A histidine sat on a strand of the target site, in the company of a second histidine, a patch of hydrophobic side chains and a scattering of charged residues. The target was the glucose-specific phosphotransferase enzyme IIA component from Bacillota, and the binder was a 77-residue helical miniprotein.

Target sequence: MSNQENVFETILAPMTGTAVAITEVPDPIFIEKILGDGIAIVPTEGKVVSPVDGTVSKVAETGHIYAVTSDNGVEVVIHVGLETVALNGKCFQIHVKEGDKVKAGDLLADADLEFIKETGRNSITPIVIGSSLEGKELVCEEGEVQAGKTVIMEIKQK

Starting binder sequence: MSERGSRLLAEAFREFPDGPFSNPEVRSRPSAREIVDYLKFLLSNEEALEEFLRENPDIPPPRREHLRELQGIVLRR

Here is the predicted structure of the unmutated complex.
Amino acid sequence: MSNQENVFETILAPMTGTAVAITEVPDPIFIEKILGDGIAIVPTEGKVVSPVDGTVSKVAETGHIYAVTSDNGVEVVIHVGLETVALNGKCFQIHVKEGDKVKAGDLLADADLEFIKETGRNSITPIVIGSSLEGKELVCEEGEVQAGKTVIMEIKQK
Amino acid sequence: MSERGSRLLAEAFREFPDGPFSNPEVRSRPSAREIVDYLKFLLSNEEALEEFLRENPDIPPPRREHLRELQGIVLRR
Repeated sequence: MSNQENVFETILAPMTGTAVAITEVPDPIFIEKILGDGIAIVPTEGKVVSPVDGTVSKVAETGHIYAVTSDNGVEVVIHVGLETVALNGKCFQIHVKEGDKVKAGDLLADADLEFIKETGRNSITPIVIGSSLEGKELVCEEGEVQAGKTVIMEIKQK
Repeated sequence: MSERGSRLLAEAFREFPDGPFSNPEVRSRPSAREIVDYLKFLLSNEEALEEFLRENPDIPPPRREHLRELQGIVLRR
């Protein structure tokens, strides 16, 4: 039996870099999975793209949080960097609005990774599932990833 | 425990306005668990979060909105 037969949703990397376990994020909000289960990317490039086909369901005013709700109802939340809300939008260019329809790989934002680093902040970017996973299994894929190309998570129907 | 947790969280925000949760000094404190537990409570309880924000008006607007954004994610799950 192929695992592909029960895949409910395929989630692509929203940023280029290295995908690591969510438990490696040095922030209890993410380690404790308060916002949900997921993965993180240590980014090498600042482009943030949609991980799924869907609708932009959240754009934080300060540009540090994006959510896309897939056509299947899976909410994928991207939190760019740690404590980056305190930068009050200075390092982000927002390219979308809530309600915009997007395809996987469409540009959501640009983040200035060097600016984030210069403030002493960690650019590691948690990517969490903000919707219920009841009756489903989340499978995460660590390693080198390319924005809009590499699968980082699959949600499988049980 | 909720009054102590509320005070500890508010003090963390005042002491580290640029970000208490990823700060190694805050994470290493004996009170770190209480702060996280209280944050979990706030994010899962609409009335509690608004009361906390009302009682702590010196928390900057981006922080207040961030907490509401996080709560929205928690409550939708």

Every structure and outcome here was predicted from a modeled interface, and none was measured.

In the starting design, the binder's fifth helix crossed the target's histidines, H64 and H79, and reached L35. Its third helix lay against target residues from P28 to I34, while a loop containing binder residues 18 to 22 met the target's E83 and R121. Each mutant was made from the current lead and compared with it.

The first mutant carried F21L. Binder F21, in the loop, rested against the target's P28 and I29 and made a backbone hydrogen bond to E83. The edit was predicted to be harmless, but offered no gain and was not kept. Leucine retained I29 and the backbone bond while losing P28, and binder R27 and R77 also gave up hydrogen bonds. An aromatic ring seemed unnecessary here.

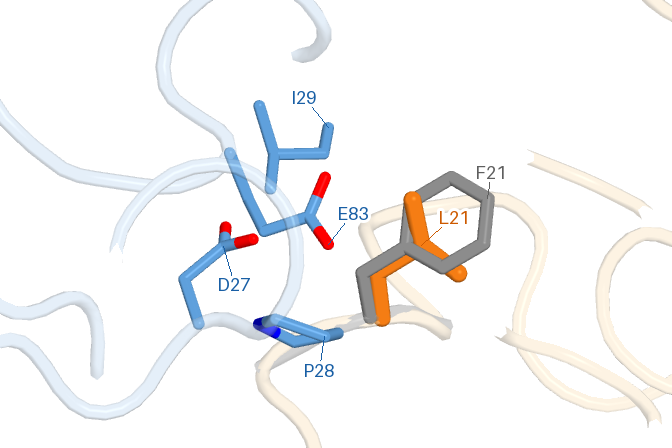
F21L, with the old side chain in gray, the new one in orange and target residues D27, P28, I29 and E83 in blue. Dashes in these pictures mark polar contacts in a single prediction; the text counts only contacts that most of the models share.

In E3R+L70M, binder E3 on the first helix had no lasting contact with the target, whereas L70 on the fifth touched target L35. This mutant was a better predicted binder and became the current lead. R3 likewise found no steady partner, but M70 reached target I29 as well as L35. The longer, flexible methionine plausibly filled this hydrophobic patch better, although neither edit was tested alone.

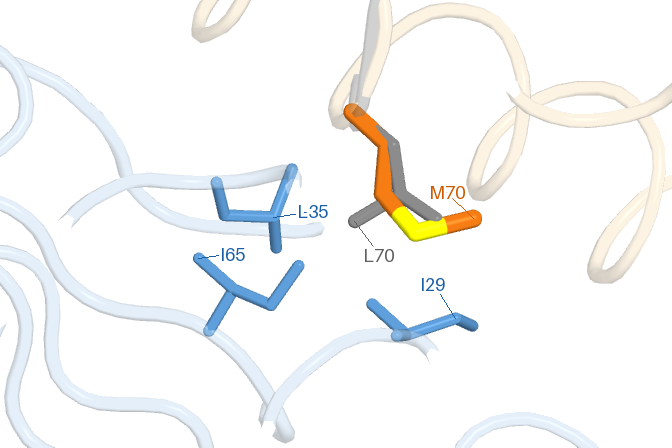
L70M beside target residues I29, L35 and I65.

R76K altered a residue late in the fifth helix that formed a salt bridge with target E75. Predicted binding was about the same, and the current lead kept its arginine. Lysine lay against E75 and preserved the bridge, suggesting that either positive side chain could serve.

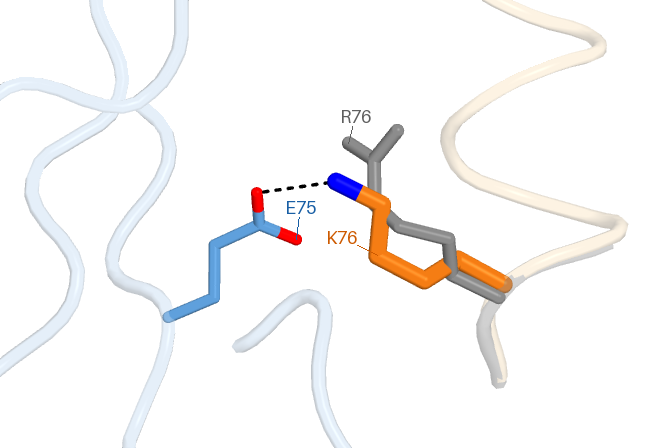
R76K next to target residue E75.

F21Y+M70R changed binder F21, which touched target I29 and had a backbone bond to E83, and M70, which spanned I29 and L35. By the model, the mutant was far less likely to bind, and it was discarded. It could not be placed reliably on the target, so its contacts were unknown. Burying a charge among hydrophobic groups is costly, which made arginine the suspect, but this pair could not separate the edits.

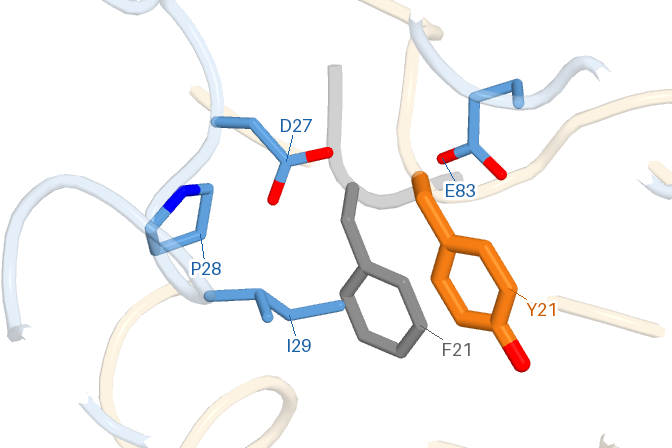
F21Y, laid onto the earlier design's pose, with target residues D27, P28, I29 and E83.

P20H replaced a loop proline that only grazed target E83. The edit was computed to be unfavorable and was dropped. Histidine made equally little contact, but its neighbors shifted: binder D18 lost its salt bridge to R121, and S22 left L82 and gained a hydrogen bond to E83. Proline restricts the backbone, so it may have mattered by shaping the loop.

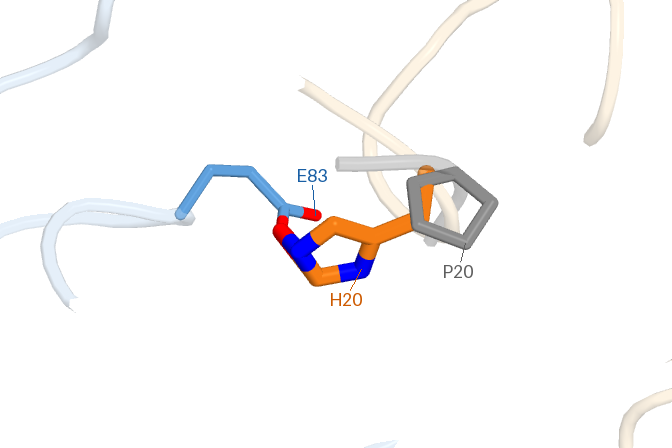
P20H near target residue E83.

E69R+M70R edited adjacent residues of the fifth helix. In the current lead, E69 touched target A60, and M70 touched I29 and L35. The pair was predicted to destabilize the complex greatly and was rejected. No dependable bound arrangement emerged. M70R was again the common suspect, although an arginine at 69 could also have been repelled by the target's nearby K58.

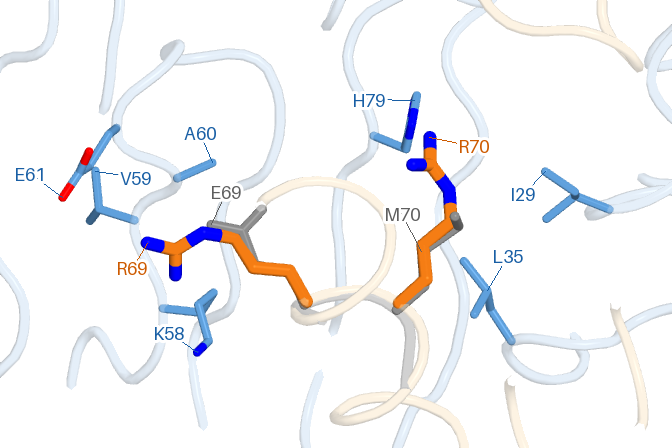
E69R+M70R, laid onto the earlier design's pose, with target residues including I29, L35, K58 and A60.

H66Q changed the binder histidine that hydrogen-bonded to target H64 and nestled against H64, H79 and V85. The mutant was a poorer predicted binder, so H66 stayed. Glutamine bonded to H79 and still touched V85, but lost H64. A flexible amide can mimic the hydrogen bonding of histidine, yet it probably filled this space less well than a flat ring.

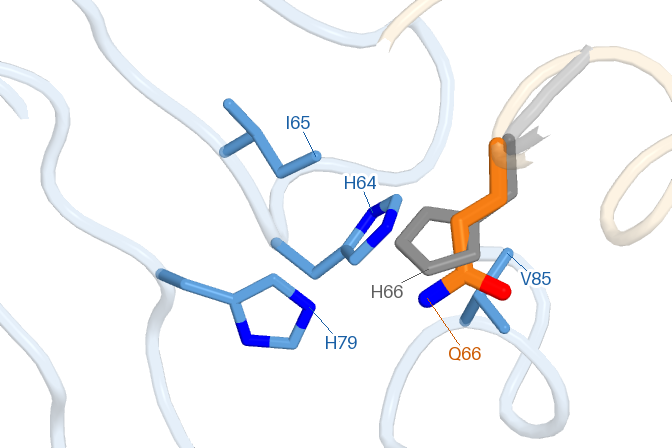
H66Q among target residues H64, I65, H79 and V85.

S22R+R77N involved distant parts of the binder. S22 touched target D27 and L82 and had a backbone bond to E83, while the terminal R77 bonded to the backbone of I34 and lay along L35, G36, G130 and S131. Together the edits were predicted to be harmful, and neither was kept. R22 reached E83 and the backbone of G120 but came close to the target's positive R121, and N77 retained only G130. Charge repulsion, lost contact at the terminus, or both could have been responsible.

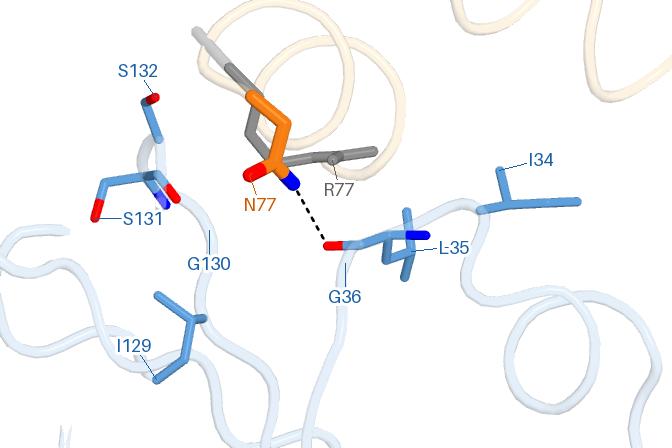
R77N with target residues including I34, L35, G36, G130 and S131.

F21Y was then made alone, at the phenylalanine that met target I29 and, through a backbone bond, E83. It was computed to be neutral, leaving the current lead in place. Tyrosine kept I29, and although the loop lost backbone bonds to E83 and R121, binder S22 gained another hydrogen bond to E83. This tolerance pointed to M70R as the main liability in F21Y+M70R.

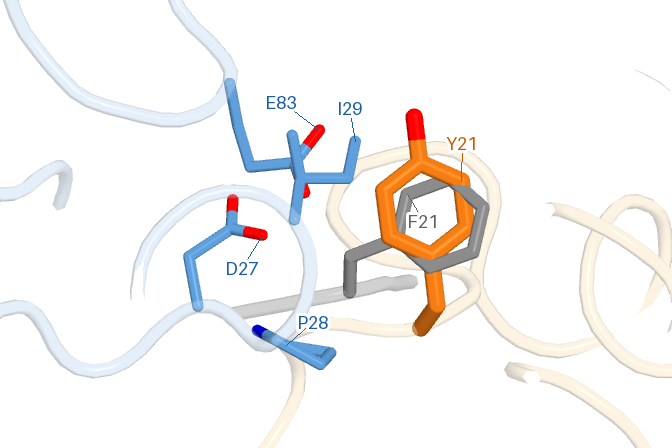
F21Y beside target residues D27, P28, I29 and E83.

D18P replaced a loop aspartate that lay against target R121, holding it by a salt bridge and a backbone hydrogen bond. The model rated this mutant less likely to bind, and it was set aside. Only the backbone bond survived. Losing the negative charge near R121 was one plausible cost, and forcing proline's geometry on the loop was another.

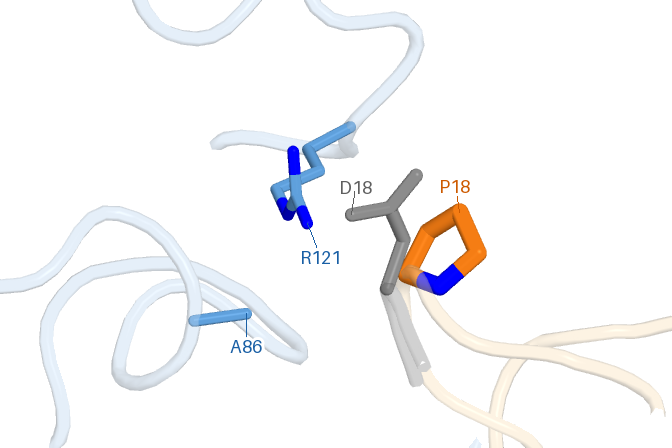
D18P with target residues A86 and R121.

R63Y changed an arginine early in the fifth helix that formed a salt bridge with target E83. The edit was predicted to stabilize the complex, and it joined E3R+L70M in the current lead. Tyrosine hydrogen-bonded to E83 and also covered V85 and A86, while binder P62 came against V85 and S22 against E83. Keeping a polar link while burying nonpolar surface apparently outweighed the losses, which included the D18 salt bridge and the bond from R77 to target I34.

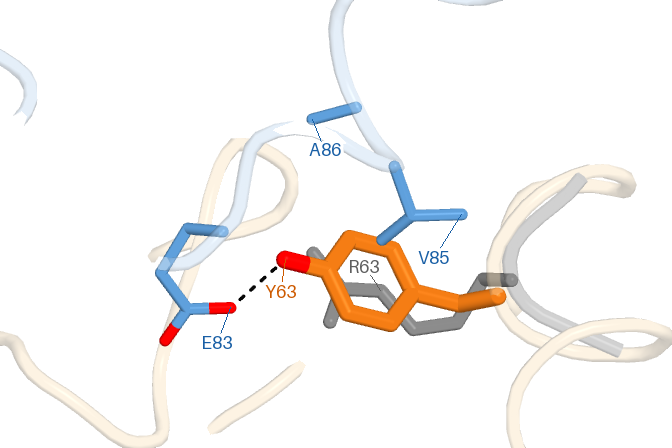
R63Y alongside target residues E83, V85 and A86.

M70Y put a tyrosine where methionine had touched target I29 and L35. The result was a poorer predicted binder, and methionine was retained. Tyrosine kept those partners and added a hydrogen bond to target H79, so the contacts did not explain the decline. The rigid ring may have fitted awkwardly, or its hydroxyl may have cost more to bury than the bond repaid.

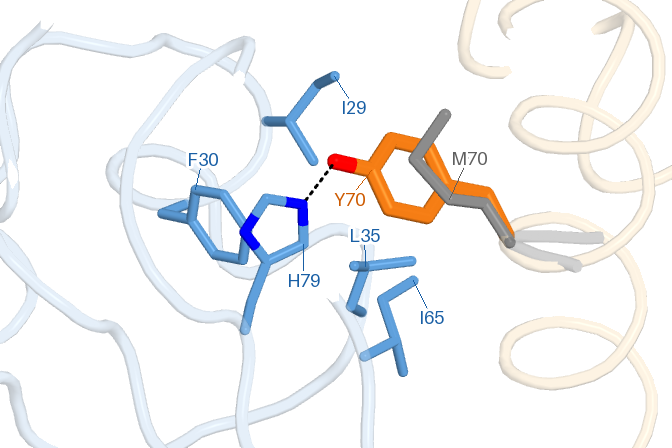
M70Y among target residues I29, F30, L35, I65 and H79.

H66Q was tried again with Y63 present, where binder H66 hydrogen-bonded to target H64 and touched H64 and V85. It was computed to be unfavorable here too and was not adopted. This time glutamine reproduced the histidine's contacts, so a missing partner could not account for the result. The shape or rigidity of the ring remained the likelier explanation.

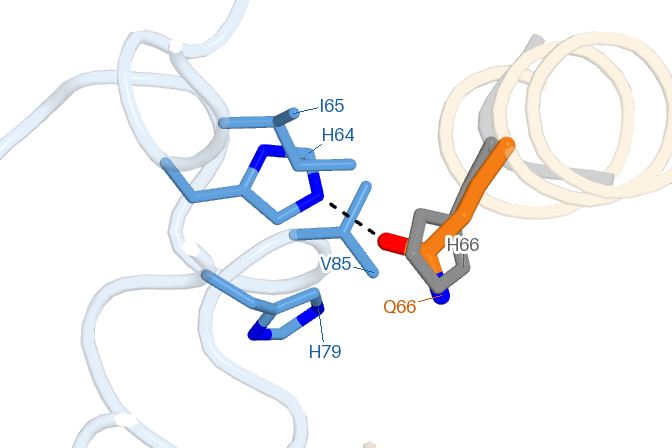
H66Q with target residues H64, I65, H79 and V85.

H66I gave a branched hydrocarbon side chain to the same position, where histidine had engaged target H64 and V85. This edit was predicted to be very harmful and was discarded. Isoleucine touched H64 and I65 but lost the hydrogen bond and V85, while binder Y63 lost A86 and E69 lost A60. Read alongside the glutamine mutants, this suggested that both polarity and shape counted at 66.

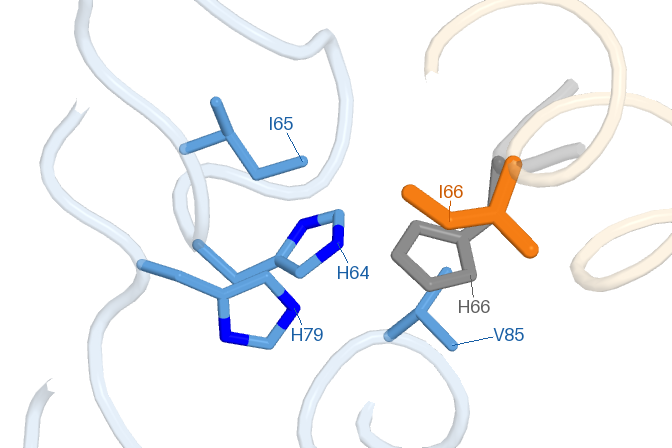
H66I amid target residues H64, I65, H79 and V85.

K40F replaced a lysine on the third helix that lay against target E32 and I34 and formed a salt bridge with E32. By the model, the mutant was less likely to bind, so K40 remained. Phenylalanine touched only I34. Lysine probably suited this mixed surface because its hydrocarbon stem could meet the isoleucine while its charged tip paired with the glutamate.

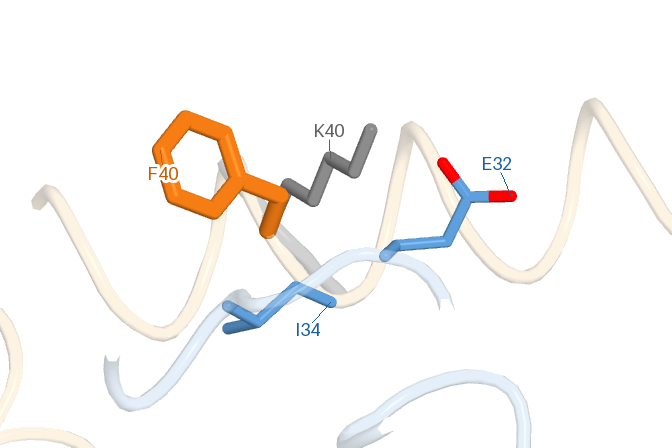
K40F next to target residues E32 and I34.

P20K returned to the loop proline and its glancing contact with target E83. The mutant was a far poorer predicted binder and was dropped. Lysine gained a backbone bond to E83, and binder R27 and R77 gained hydrogen bonds too, so the contacts gave no reason for the fall. As with P20H, the loop may have depended on proline's stiffness.

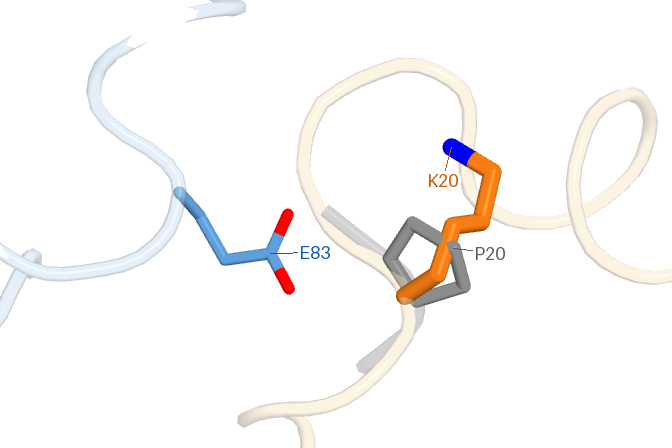
P20K beside target residue E83.

E69D shortened a glutamate that, in the current lead, touched target K58 and A60 and formed a salt bridge with K58. The edit was predicted to be helpful and was carried forward. Aspartate kept its contact and bridge with K58 while releasing A60. The contacts showed no obvious gain, but a shorter side chain may have given up less freedom in making the same charge pair.

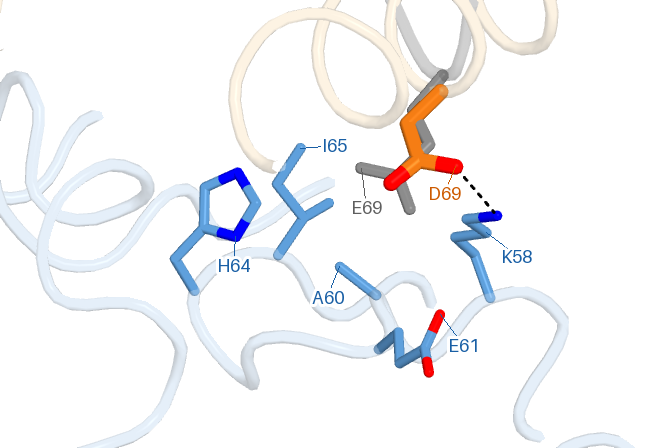
E69D with target residues K58, A60, E61, H64 and I65.

Y63L exchanged the tyrosine that hydrogen-bonded to target E83 and covered V85 and A86. It was computed to be strongly unfavorable and was rejected. Leucine lost E83 and A86 and merely brushed V85, from which binder P62 also withdrew. Since arginine and tyrosine had both reached E83, the position seemed to need length and a polar tip, which leucine lacked.

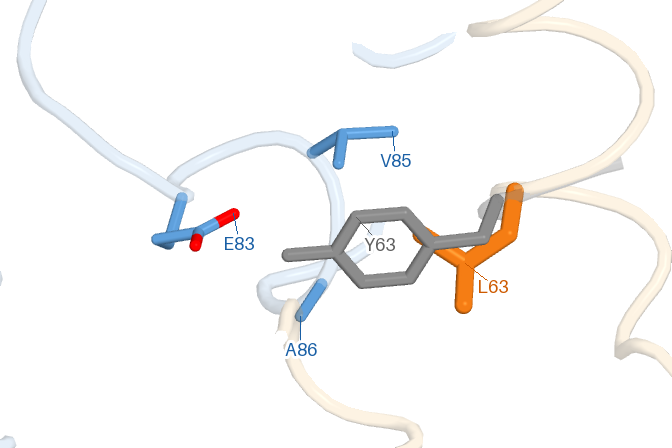
Y63L near target residues E83, V85 and A86.

The best design overall thus carried E3R+R63Y+E69D+L70M, and it was a far better predicted binder than the starting design.

Final binder sequence: MSRRGSRLLAEAFREFPDGPFSNPEVRSRPSAREIVDYLKFLLSNEEALEEFLRENPDIPPPYREHLRDMQGIVLRR

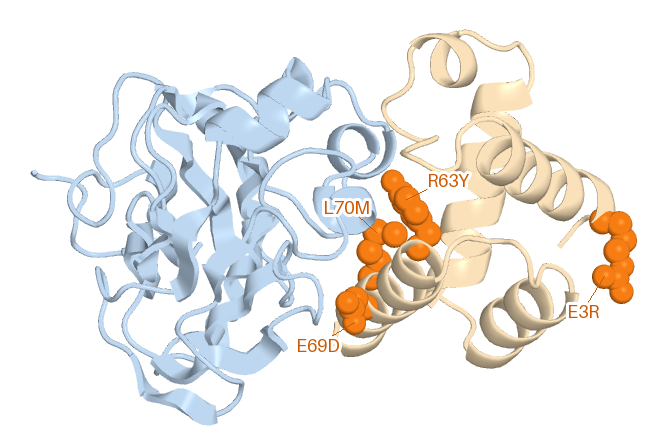
The whole final complex, with the target in pale blue, the binder in pale orange and the side chains that differ from the start as orange spheres.

The predictions favored a binder whose fifth helix matched the target's chemistry position by position. At 63 they preferred tyrosine, which bonded to target E83 while covering V85 and A86, and at 66 a histidine against H64. At 69 they preferred a short acid paired with K58, and at 70 a flexible hydrophobic side chain over I29 and L35, with the caveat that methionine arrived together with E3R. Away from that helix, they favored keeping binder D18 by target R121, P20 in the loop, and K40 across E32 and I34. Position 21 tolerated leucine or tyrosine, and 76 accepted lysine in place of arginine.

The changes to avoid, by these predictions, were arginine or tyrosine at 70, a purely aliphatic side chain at 63 or 66, glutamine at 66, replacement of the loop proline, proline at 18, phenylalanine at 40 and the pair S22R+R77N. Extra contacts did not reliably improve predicted binding, and the shape, polarity and flexibility of each side chain appeared to matter more.